User: The target is the spore protein YkvP/CgeB glycosyl transferase-like domain-containing protein from Bacteroidota.

Target sequence: MKILFAGKSKLDYNRVKVIKAGLEQLIDVEVIELKIKKGKSDNLKLLKQLDKEVDYIYIPPMRHADVSYIKKHTNKPIVFDPLISKYLTKADYGQFWKLPVKYFLDKIPFSKADILLADTNAHRDYFIKKFQLKTQKVHTLYIGADTKTFFKQKKESNANPNFIVGFYGSFIPLQGTDKIIETAYLLKDEKDLFFEIIGDGYTFKKAKQLAKKWNLTNIHFHGKVKYEKLSPLINSFDLCLGIFGNSKKADMVIPNKVYHYASIGKCILTKHTDGIKELFTDQKNIVLCDNSPKDMAEKIKNLKENPEQIKKVGLAAEKLLRIDYNEVEVAQRFLSILKQHKSAN

Starting minibinder: MKRKKKYSDEEVEKLEEMEVIQAGILMILDELIASYPDKGNPTRKKFERIYDKVGDILSDTEDMLILSDPEEQMELPYEMEGYLDDLEED

In silico complex, binder last:
């Protein structure tokens, strides 16, 4: 089987990286790549050339506009992996006056794809309902982990007496970073308990201003850190924070960080959501909470006093990713979706 | 990681307006192309070429909007920090 990965973006995004790394480990599967360069007249010639040689065309995340272009120049089945809905993003930002155009910018490529991927069942069901898609077209493919980058590192764990609650991510509504800052405020008098926050983004300035207003000394903002430096930092955390946003998307997804924390074998505290519950079980391989700062603070205090629970939950999370959601397992599920699809192939 | 806004608020508003128009043109062209089921039809081929050119323009408009305020225009995952450089490179 030959699969063409085609679009205007590089194929180094985590979602694509996991699929590609898994496919490259399989016998009888070949990945061919075409970066569609802006303004280059030979893109179409190369696409038509490669189209003759491949069985499927995969279009990577955030290339909604590439779907229509590629569809008109192939008879092969198109697999579109949008990762996001442009409509849902604007709705989550409260930009309701932009929704009609964003609906059509999703609807067109989602309808033209032969196979549409979603990162959770909840997100799949949203795509089907919102855009009136055929249920047989839309398939769930969980993201999995980049296990080559995110793995447990054997370090001296007794070197730091502090309990470190860590978070990384883009500061966007889905994260609920305001809830994290409020939780740090409620825990400001807890001895030897500190928050380490990695990231930048839309809500970052407000988060820092609130921490400054409250004179918090138990929270440290690292700013943005390079991808390859995340794993050593995460390994140093005792407890890792997921997502706590009230946005509709926050209820549907399993964010990349949750897969990465689990792959390192960390205990994860995150909001109780339908998305998270698709793969994780409370008190077994994850700790779920309400996104109220009071409940978050209570859960953190309890976990600090129960290091055996932290270890047990973290090991169960690591096992889940190592066995069921590594690169090879994700790639095999990807191929299963393609093979089940009855196309002109 | 520290992206400055490349466009004024007025320029972003114009880009969003153009996005609406370009998407609308593509929807009309899609219907016109569908009205010629024979893929060898010369009129169909003319509409397909126009569709491709407008599609390229819309793709550029979307990229410019993303670059104007990437954190507002899309929920860019932390793990995709190189994506914006790709949009600017070409």
């Amino acid at each position: 089987m030959k699969i063409l990965f085609a679009g205007k973006s590089k194929l180094d995004y985590n979602r694509v990286k996991v699929i590609k790394a898994g496919l490259e480990q399989l016998i009888d599967v070949e990945v061919i790549e075409l970066k569609i360069k802006k303004g280059k007249s030979d893109n179409l010639k190369l696409l038509k050339q490669l189209d003759k040689e491949v069985d499927y065309i995969y279009i990577p995340p955030m290339r909604h506009a590439d779907v229509s272009y590629i569809k008109k120049h192939t008879n092969k089945p198109i697999v579109f992996d949008p990762l996001i809905s442009k409509y849902l993003t604007k709705a989550d930002y409260g930009q309701f006056w932009k929704l009609p155009v964003k609906y059509f910018l999703d609807k067109i490529p989602f309808s033209k794809a032969d196979i549409l991927l979603a990162d959770t069942n909840a997100h799949r069901d949203y795509f089907i309902k919102k855009f009136q898609l055929k249920t047989q077209k839309v398939h769930t493919l969980y993201i999995g982990a980049d296990t080559k980058t995110f793995f447990k590192q054997k370090k001296e764990s007794n070197a730091n007496p502090n309990f470190i609650v860590g978070f990384y991510g883009s500061f966007i509504p889905l994260q609920g970073t305001d809830k994290i800052i409020e939780t740090a405020y409620l825990l400001k008098d807890e001895k030897d308990l500190f928050f380490e926050i990695i990231g930048d983004g839309y809500t970052f300035k407000k988060a820092k201003q609130l921490a400054k207003k409250w004179n918090l000394t138990n929270i440290h903002f690292h700013g943005k850190v390079k991808y390859e430096k995340l794993s050593p930092l995460i390994n140093s955390f005792d407890l890792c924070l997921g997502i706590f946003g009230n946005s509709k998307k926050a209820d549907m997804v399993i964010p990349n960080k949750v897969y990465h924390y689990a792959s390192i074998g960390k205990c994860i505290l995150t909001k109780h959501t339908d998305g998270i519950k698709e793969l994780f079980t409370d008190q077994k391989n994850i700790v779920l909470c309400d996104n109220s700062p009071k409940d978050m603070a209570e859960k953190i205090k309890n976990l600090k006093e129960n290091p055996e629970q932290i270890k047990k939950v973290g090991l169960a999370a690591e096992k889940l990713l190592r066995i069921d959601y590594n690169e090879v397992e994700v790639a095999q599920r990807f191929l299963s979706i393609l093979k089940q699809h009855k196309s002109a192939n | 990681m520290k992206r400055k806004k490349k466009y004024s608020d007025e320029e972003v508003e114009k880009l969003e307006e153009m996005e609406v128009i370009q998407a609308g043109i593509l929807m009309i062209l899609d219907e016109l192309i569908a009205s010629y089921p024979d893929k060898g039809n010369p009129t169909r081929k003319k509409f397909e070429r126009i569709y491709d050119k407008v599609g390229d323009i819309l793709s550029d408009t979307e990229d410019m909007l993303i670059l104007s305020d990437p954190e507002e225009q899309m929920e860019l995952p932390y793990e995709m920090e190189g994506y914006l450089d790709d949009l600017e490179e070409d």

Every structure and outcome discussed here is computed rather than measured.

What's the likely effect of p.Glu19Gln + p.Glu79Asp in the binder?

Advisor: A predicted gain in binding, so this becomes the working design. In helix 1, residue 19 trades a salt bridge to target Lys102 and contact with Leu105 for contact with Val101. In the binder's loop, the shorter Asp79 keeps target Tyr227 and gives up hydrogen bonds to Tyr168 and Asn256, but meets Tyr13 and bonds to the Asn14 backbone. The binder also shifts, and neither mutation can be credited alone.

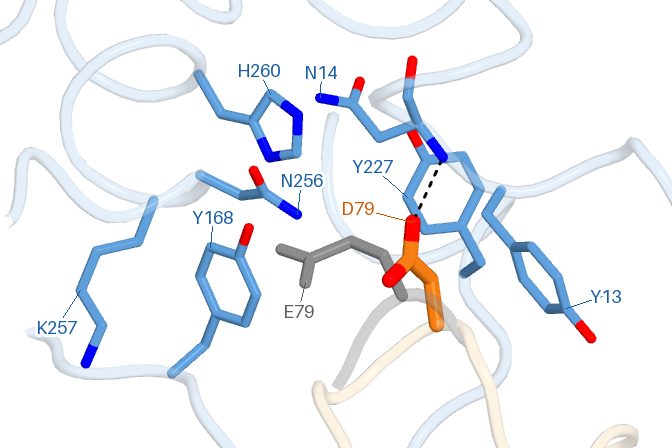
p.Glu79Asp near target Tyr13, Asn14, Tyr168, Tyr227 and Asn256, with the old side chain gray, the new one orange and target residues blue. In every panel, a dashed line is a polar contact in that particular model; the text follows the consensus of the predictions, so the two can differ.

User: Would swapping the working design for the p.Met80Phe candidate improve our hit?

Advisor: No, a predicted setback. Loop residue Met80 nestles against target Tyr13, Pro61 and Met62, whereas phenylalanine only grazes Lys224 as the binder repositions. A rigid ring may not fit where the flexible methionine does.

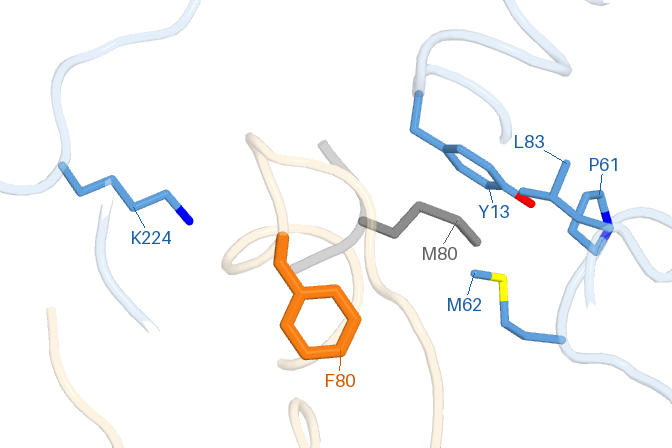
p.Met80Phe with target Tyr13, Pro61, Met62 and Lys224.

User: Does p.Glu62Arg compromise recognition of the target?

Advisor: No, predicted recognition is about the same, and the working design keeps Glu62. This helix 2 residue retains contact with target Leu105, but its salt bridge to Lys102 gives way to a positive charge near Lys86 and Lys102. That looks unfavorable, though new contacts elsewhere may compensate.

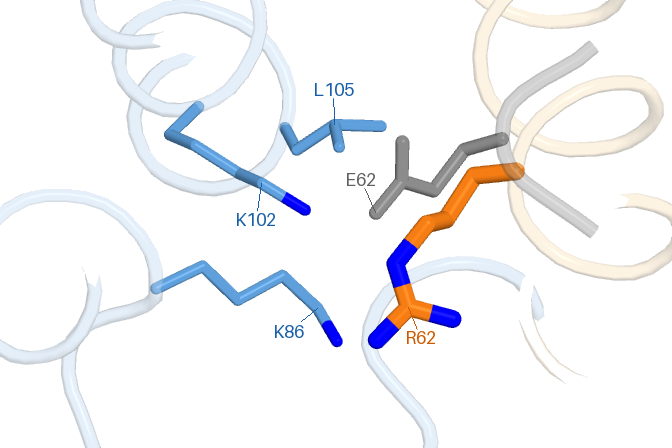
p.Glu62Arg with target Lys86, Lys102 and Leu105.

User: What's the likely effect of p.Glu72Tyr?

Advisor: A gain in predicted binding, and it carries forward. Glu72, in helix 3, only skims target Lys90, Gln95 and Tyr202, while tyrosine hydrogen-bonds to target Lys98. The benefit may come from that bond or from adjustments farther away, where binder Leu87 gains a backbone hydrogen bond to target Lys8.

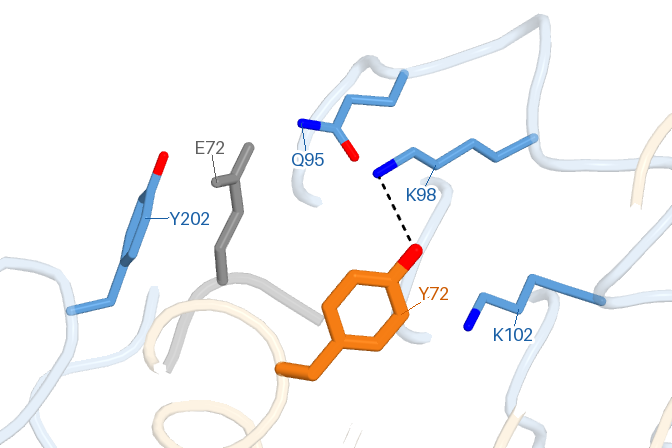
p.Glu72Tyr with target Gln95, Lys98, Lys102 and Tyr202.

User: Would moving to p.Arg3Tyr + p.Ser35Lys + p.Asp63Glu improve our hit?

Advisor: Yes, a predicted improvement, and all three join the working design. In helix 2, Asp63 hardly reaches target Arg63, but the longer glutamate forms a salt bridge with it and rests against Ala65. Binder Tyr3 only brushes target Gly201, and binder position 35 makes no lasting contact either way. Glu63 is a plausible contributor, though it is not isolated. Binder Tyr72 meanwhile loses its hydrogen bond.

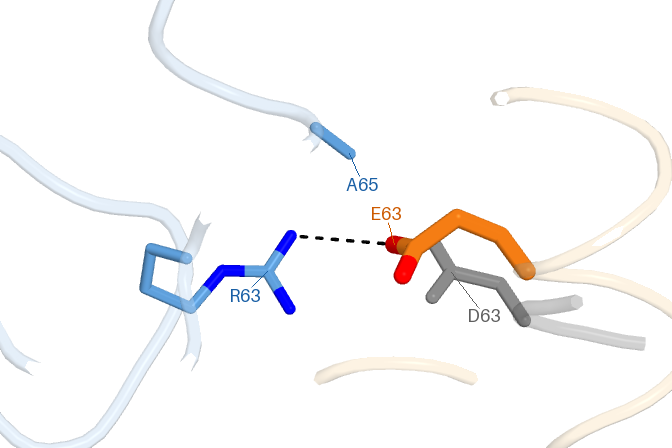
p.Asp63Glu with target Arg63 and Ala65.

User: Does p.Ala23Gly + p.Glu63Thr + p.Leu76Phe compromise recognition?

Advisor: Yes, predicted recognition is severely compromised. Ala23, in helix 1, sits against target Pro100 and Val101, and glycine leaves little of that contact. Thr63 loses the salt bridge to target Arg63. In the loop, Phe76 meets target Met62 but drops the backbone hydrogen bond to Ser170. Any of these could contribute.

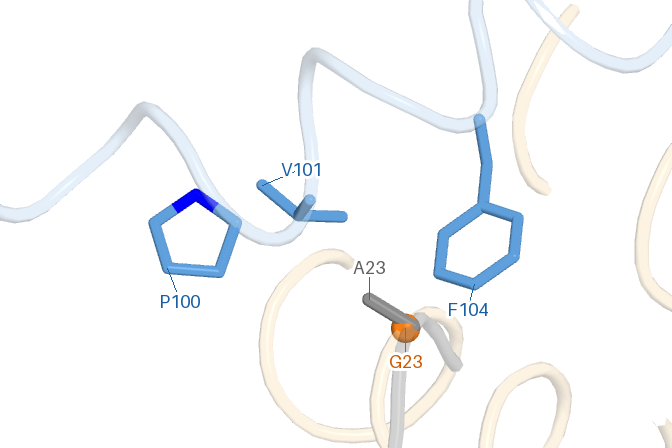
p.Ala23Gly with target Pro100, Val101 and Phe104.

User: What's the likely effect of p.Gln19Ile + p.Tyr72Glu?

Advisor: A predicted loss in binding. Ile19 touches target Val101 just as glutamine does, and Glu72 gains salt bridges to target Lys90 and Lys102, so the local contacts don't explain it. Losses elsewhere may matter, including the salt bridge from binder Glu16 to target Lys98.

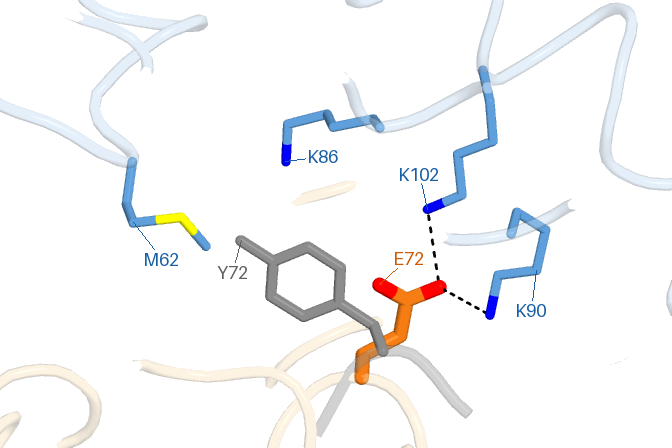
p.Tyr72Glu with target Met62, Lys86, Lys90 and Lys102.

User: Would swapping the working design for p.Ser59Trp + p.Met74Leu + p.Pro77Ile improve our hit?

Advisor: No, a large predicted setback. In helix 2, tryptophan replaces a scarcely engaged serine and reaches target His64, Ala65, Lys86 and Leu105. However, Leu74 in helix 3 loosens the contact with target Tyr202, and Ile77 loses proline's fit against target Tyr13 and Met62. Neighboring loop contacts also disappear, so proline may help shape the loop, although the effects cannot be separated.

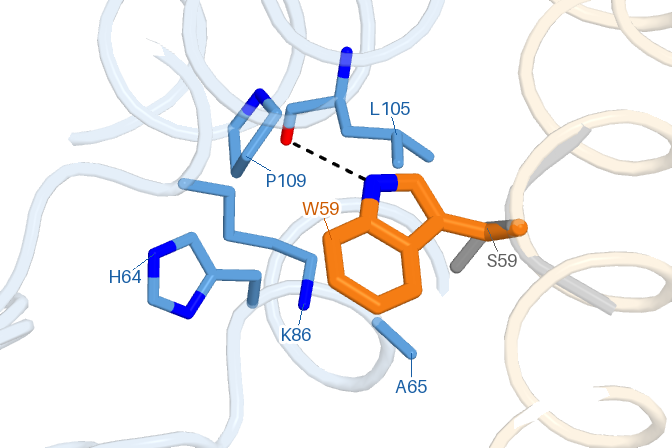
p.Ser59Trp with target His64, Ala65, Lys86 and Leu105.

User: Does p.Ala23Gln compromise recognition?

Advisor: Yes, modelled recognition falls sharply. Residue 23 leaves target Pro100 and Val101 for Ile108, the binder moves, and its Leu26 loses target Phe104 and Ile108. A longer, polar side chain probably cannot occupy the close nonpolar site that suits alanine.

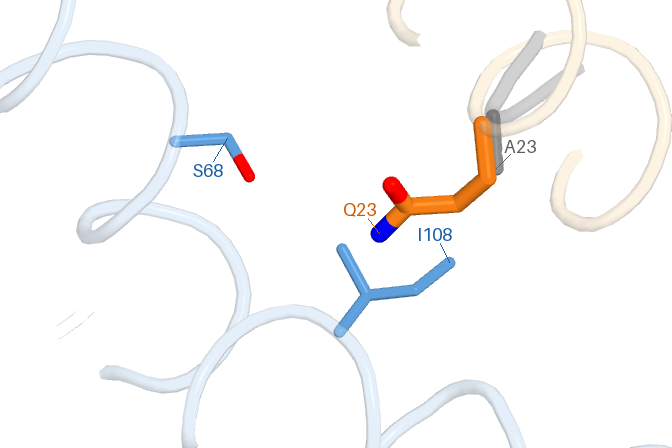
p.Ala23Gln with target Ser68 and Ile108, the old binder overlaid on the new pose.

User: What's the likely effect of p.Leu26Arg + p.Glu62Arg + p.Glu75Arg?

Advisor: A large predicted loss in binding. The candidate cannot be placed reliably, so its contacts are unknown. In the working design, Leu26 in helix 1 covers target Phe104 and Ile108, Glu62 pairs with target Lys102, and Glu75 in helix 3 pairs with target Lys90. Arginines plausibly suit this lysine-rich surface poorly. Since p.Glu62Arg alone is tolerated in an earlier design, the other mutations or the accumulated charge are likelier causes.

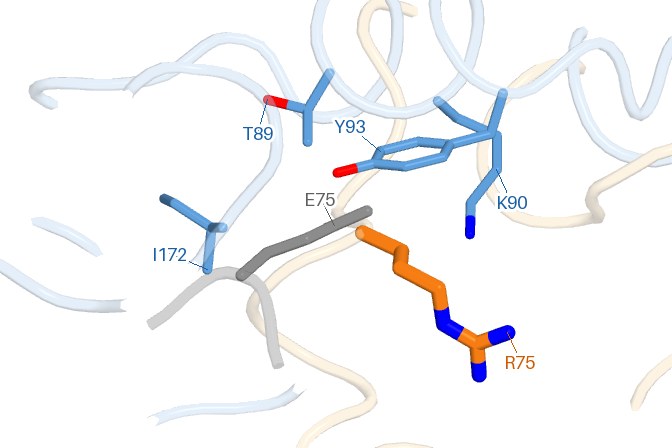
p.Glu75Arg with target Thr89, Lys90, Tyr93 and Ile172, the variant overlaid on the earlier design's pose.

User: Would adopting p.Ala23Trp improve our hit?

Advisor: No, a major predicted setback. Tryptophan keeps target Pro100 and Val101 and adds Phe104. Yet binder Glu75 loses its salt bridge, and binder Leu76 and Tyr78 lose their backbone bonds to target Ser170. Accommodating bulk under helix 1 seems to disturb distant parts of the interface.

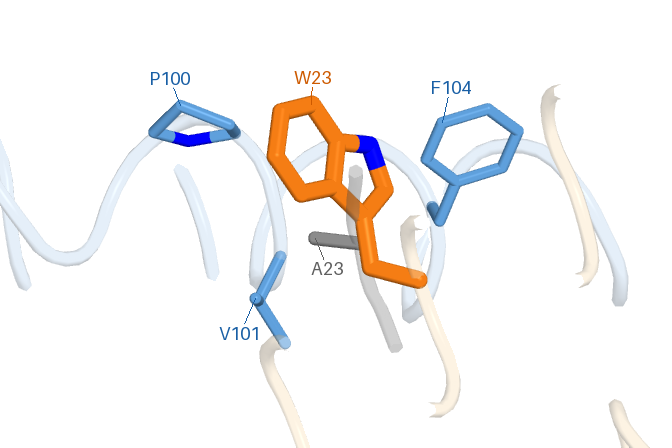
p.Ala23Trp with target Pro100, Val101 and Phe104.

User: Does p.Asp79Glu compromise recognition?

Advisor: No, predicted recognition is essentially unaffected, and Asp79 stays. Both acids lie against target Tyr13 and Tyr227, with glutamate exchanging a backbone hydrogen bond to target Lys10 for a hydrogen bond to Asn256. This loop position appears to accept either length.

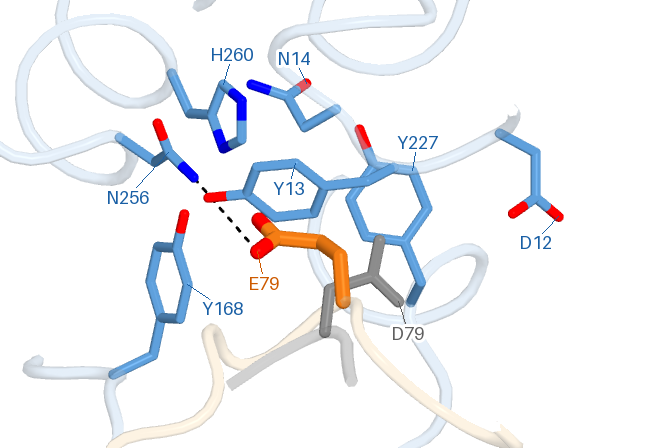
p.Asp79Glu with target Tyr13, Tyr227 and Asn256.

User: What's the likely effect of p.Ala23Trp + p.Asp56Tyr + p.Tyr78Leu?

Advisor: A steep loss in predicted binding. The binder shifts, carrying Trp23 to target Ser68, Ile108 and Pro109. In helix 2, residue 56 trades its salt bridge to target Lys72 for contacts with Gly39, Lys40 and Tyr69. Leu78 keeps some of tyrosine's packing but none of its hydrogen bonds. Because p.Ala23Trp is very damaging alone, the cost of the others is unclear.

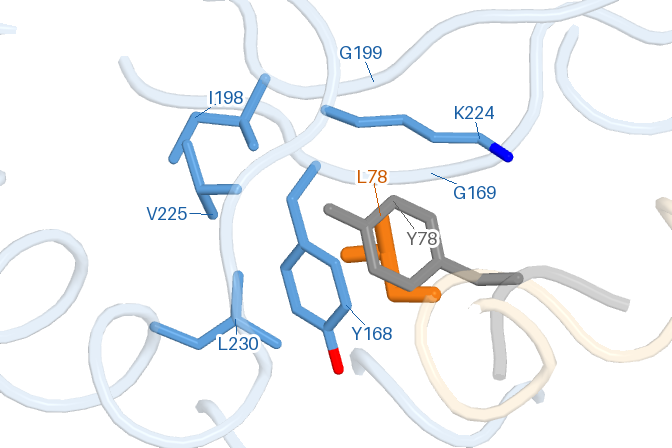
p.Tyr78Leu with target Tyr168, Gly169, Lys224, Val225 and Leu230.

User: Would switching to p.Tyr72Phe + p.Tyr83Val improve our hit?

Advisor: No, a predicted setback. Tyr83, in helix 4, lies against target Ser9, Lys10 and Met62 and hydrogen-bonds to Arg63 and the Met62 backbone. Valine, short and without a hydroxyl, merely grazes Ser9. Phe72 gains contact with target Met62 where Tyr72 has no stable partner, so position 83 is the likelier, though unproven, cause.

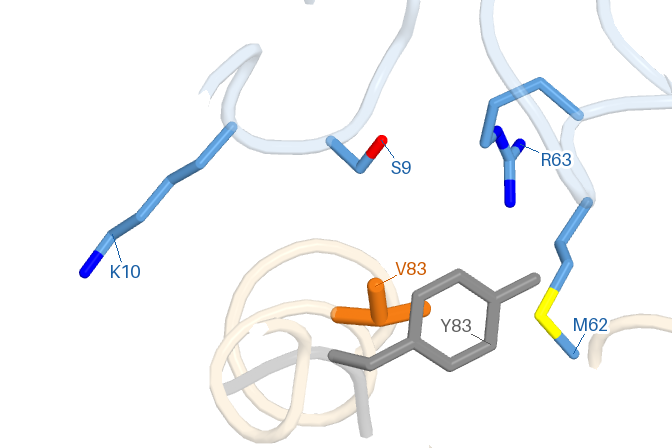
p.Tyr83Val with target Ser9, Lys10, Met62 and Arg63.

User: Does p.Tyr72Gln + p.Tyr78Trp compromise recognition?

Advisor: No, computed recognition is about level, so the working design stands. Gln72 only skims target Lys86 and Lys102. Trp78 fills tyrosine's site, extends to target Ile198, Gly199 and Tyr227, and keeps the hydrogen bond to the Val225 backbone. Its broader ring may offset the lost backbone bonds to target Ser170 and Lys224.

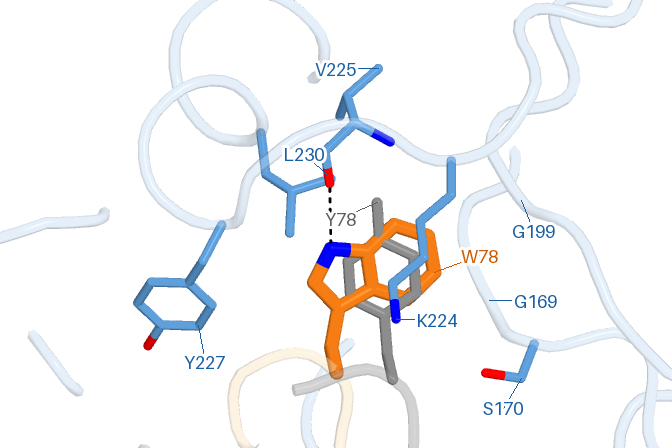
p.Tyr78Trp with target Gly169, Ser170, Lys224, Val225 and Tyr227.

User: What's the likely effect of p.Glu62Trp + p.Met80Glu?

Advisor: A large drop in predicted binding. Trp62 still touches target Lys102 and Leu105 but cannot form the salt bridge. Glu80 loses target Lys10 and places a charge against Tyr13 and Met62, a patch that probably prefers nonpolar methionine. Either mutation could be responsible.

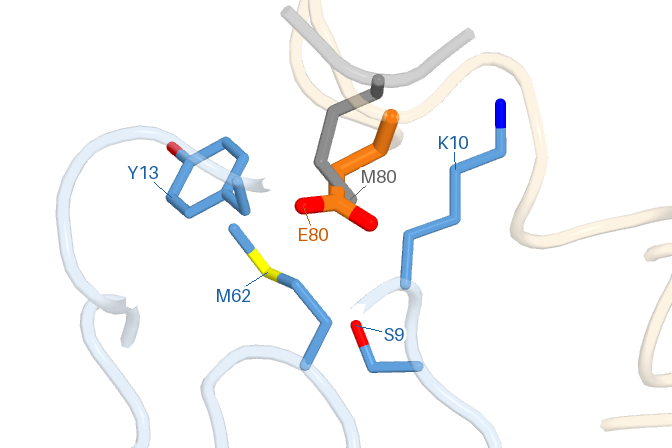
p.Met80Glu with target Ser9, Lys10, Tyr13 and Met62.

User: Would swapping the working design for p.Tyr78Asn improve our hit?

Advisor: No, a predicted setback. Tyr78 lies among target Tyr168, Gly169, Lys224 and Leu230 and hydrogen-bonds to the Val225 backbone. Asparagine holds no lasting contact, probably because it is too small to span the site. Binder Asp79, Met80 and Tyr83 also lose their contacts with target Lys10.

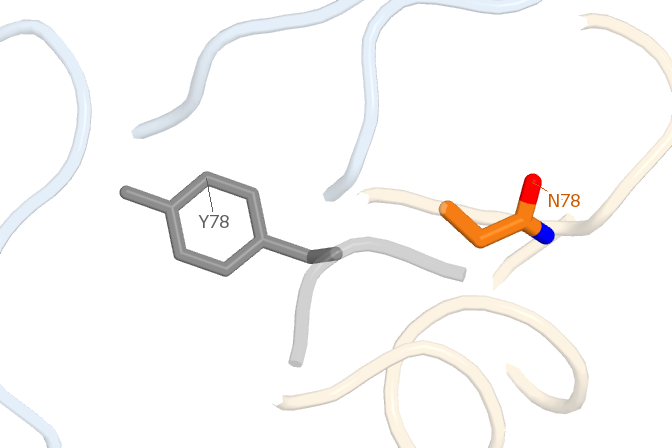
p.Tyr78Asn with the old binder overlaid on the new pose and no target residue close enough to draw.

User: Which design is best overall?

Advisor: The working design carrying p.Arg3Tyr + p.Glu19Gln + p.Ser35Lys + p.Asp63Glu + p.Glu72Tyr + p.Glu79Asp. It is predicted to be far better than the start, with a confidently modelled interface.

Final sequence: MKYKKKYSDEEVEKLEEMQVIQAGILMILDELIAKYPDKGNPTRKKFERIYDKVGDILSDTEEMLILSDPEYQMELPYDMEGYLDDLEED

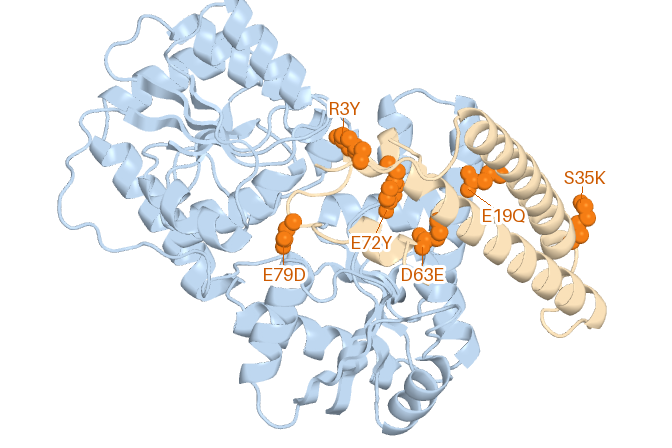
The final complex, with the target pale blue, the binder pale orange and side chains that differ from the start as orange spheres.

User: What does this target want from a binder?

Advisor: The predictions favor close nonpolar packing over target Pro100, Val101, Phe104, Leu105 and Ile108, supplied by binder Ala23, Leu26, Met27, Tyr51 and Leu58. Alanine suits position 23, where glutamine and tryptophan are each very costly.

They also favor acids facing the target's positive charges: binder Glu16 with Lys98, Asp56 with Lys72, Glu63 with Arg63 and Glu75 with Lys90. Not every salt bridge is essential, as binder position 62 tolerates arginine.

In the binder's loop and helix 4, they favor backbone bonding to target Ser170, a large hydrogen-bonding aromatic at 78, either acid at 79, methionine at 80 and probably Pro77 and Tyr83. Tyrosine is preferred to glutamate at 72, although no lasting contact explains why.

The changes to avoid are enlarging binder residue 23, shrinking 78, placing phenylalanine or probably a charge at 80, and introducing several arginines across the interface. Extra local contact from a bulky residue is not enough when established contacts elsewhere give way.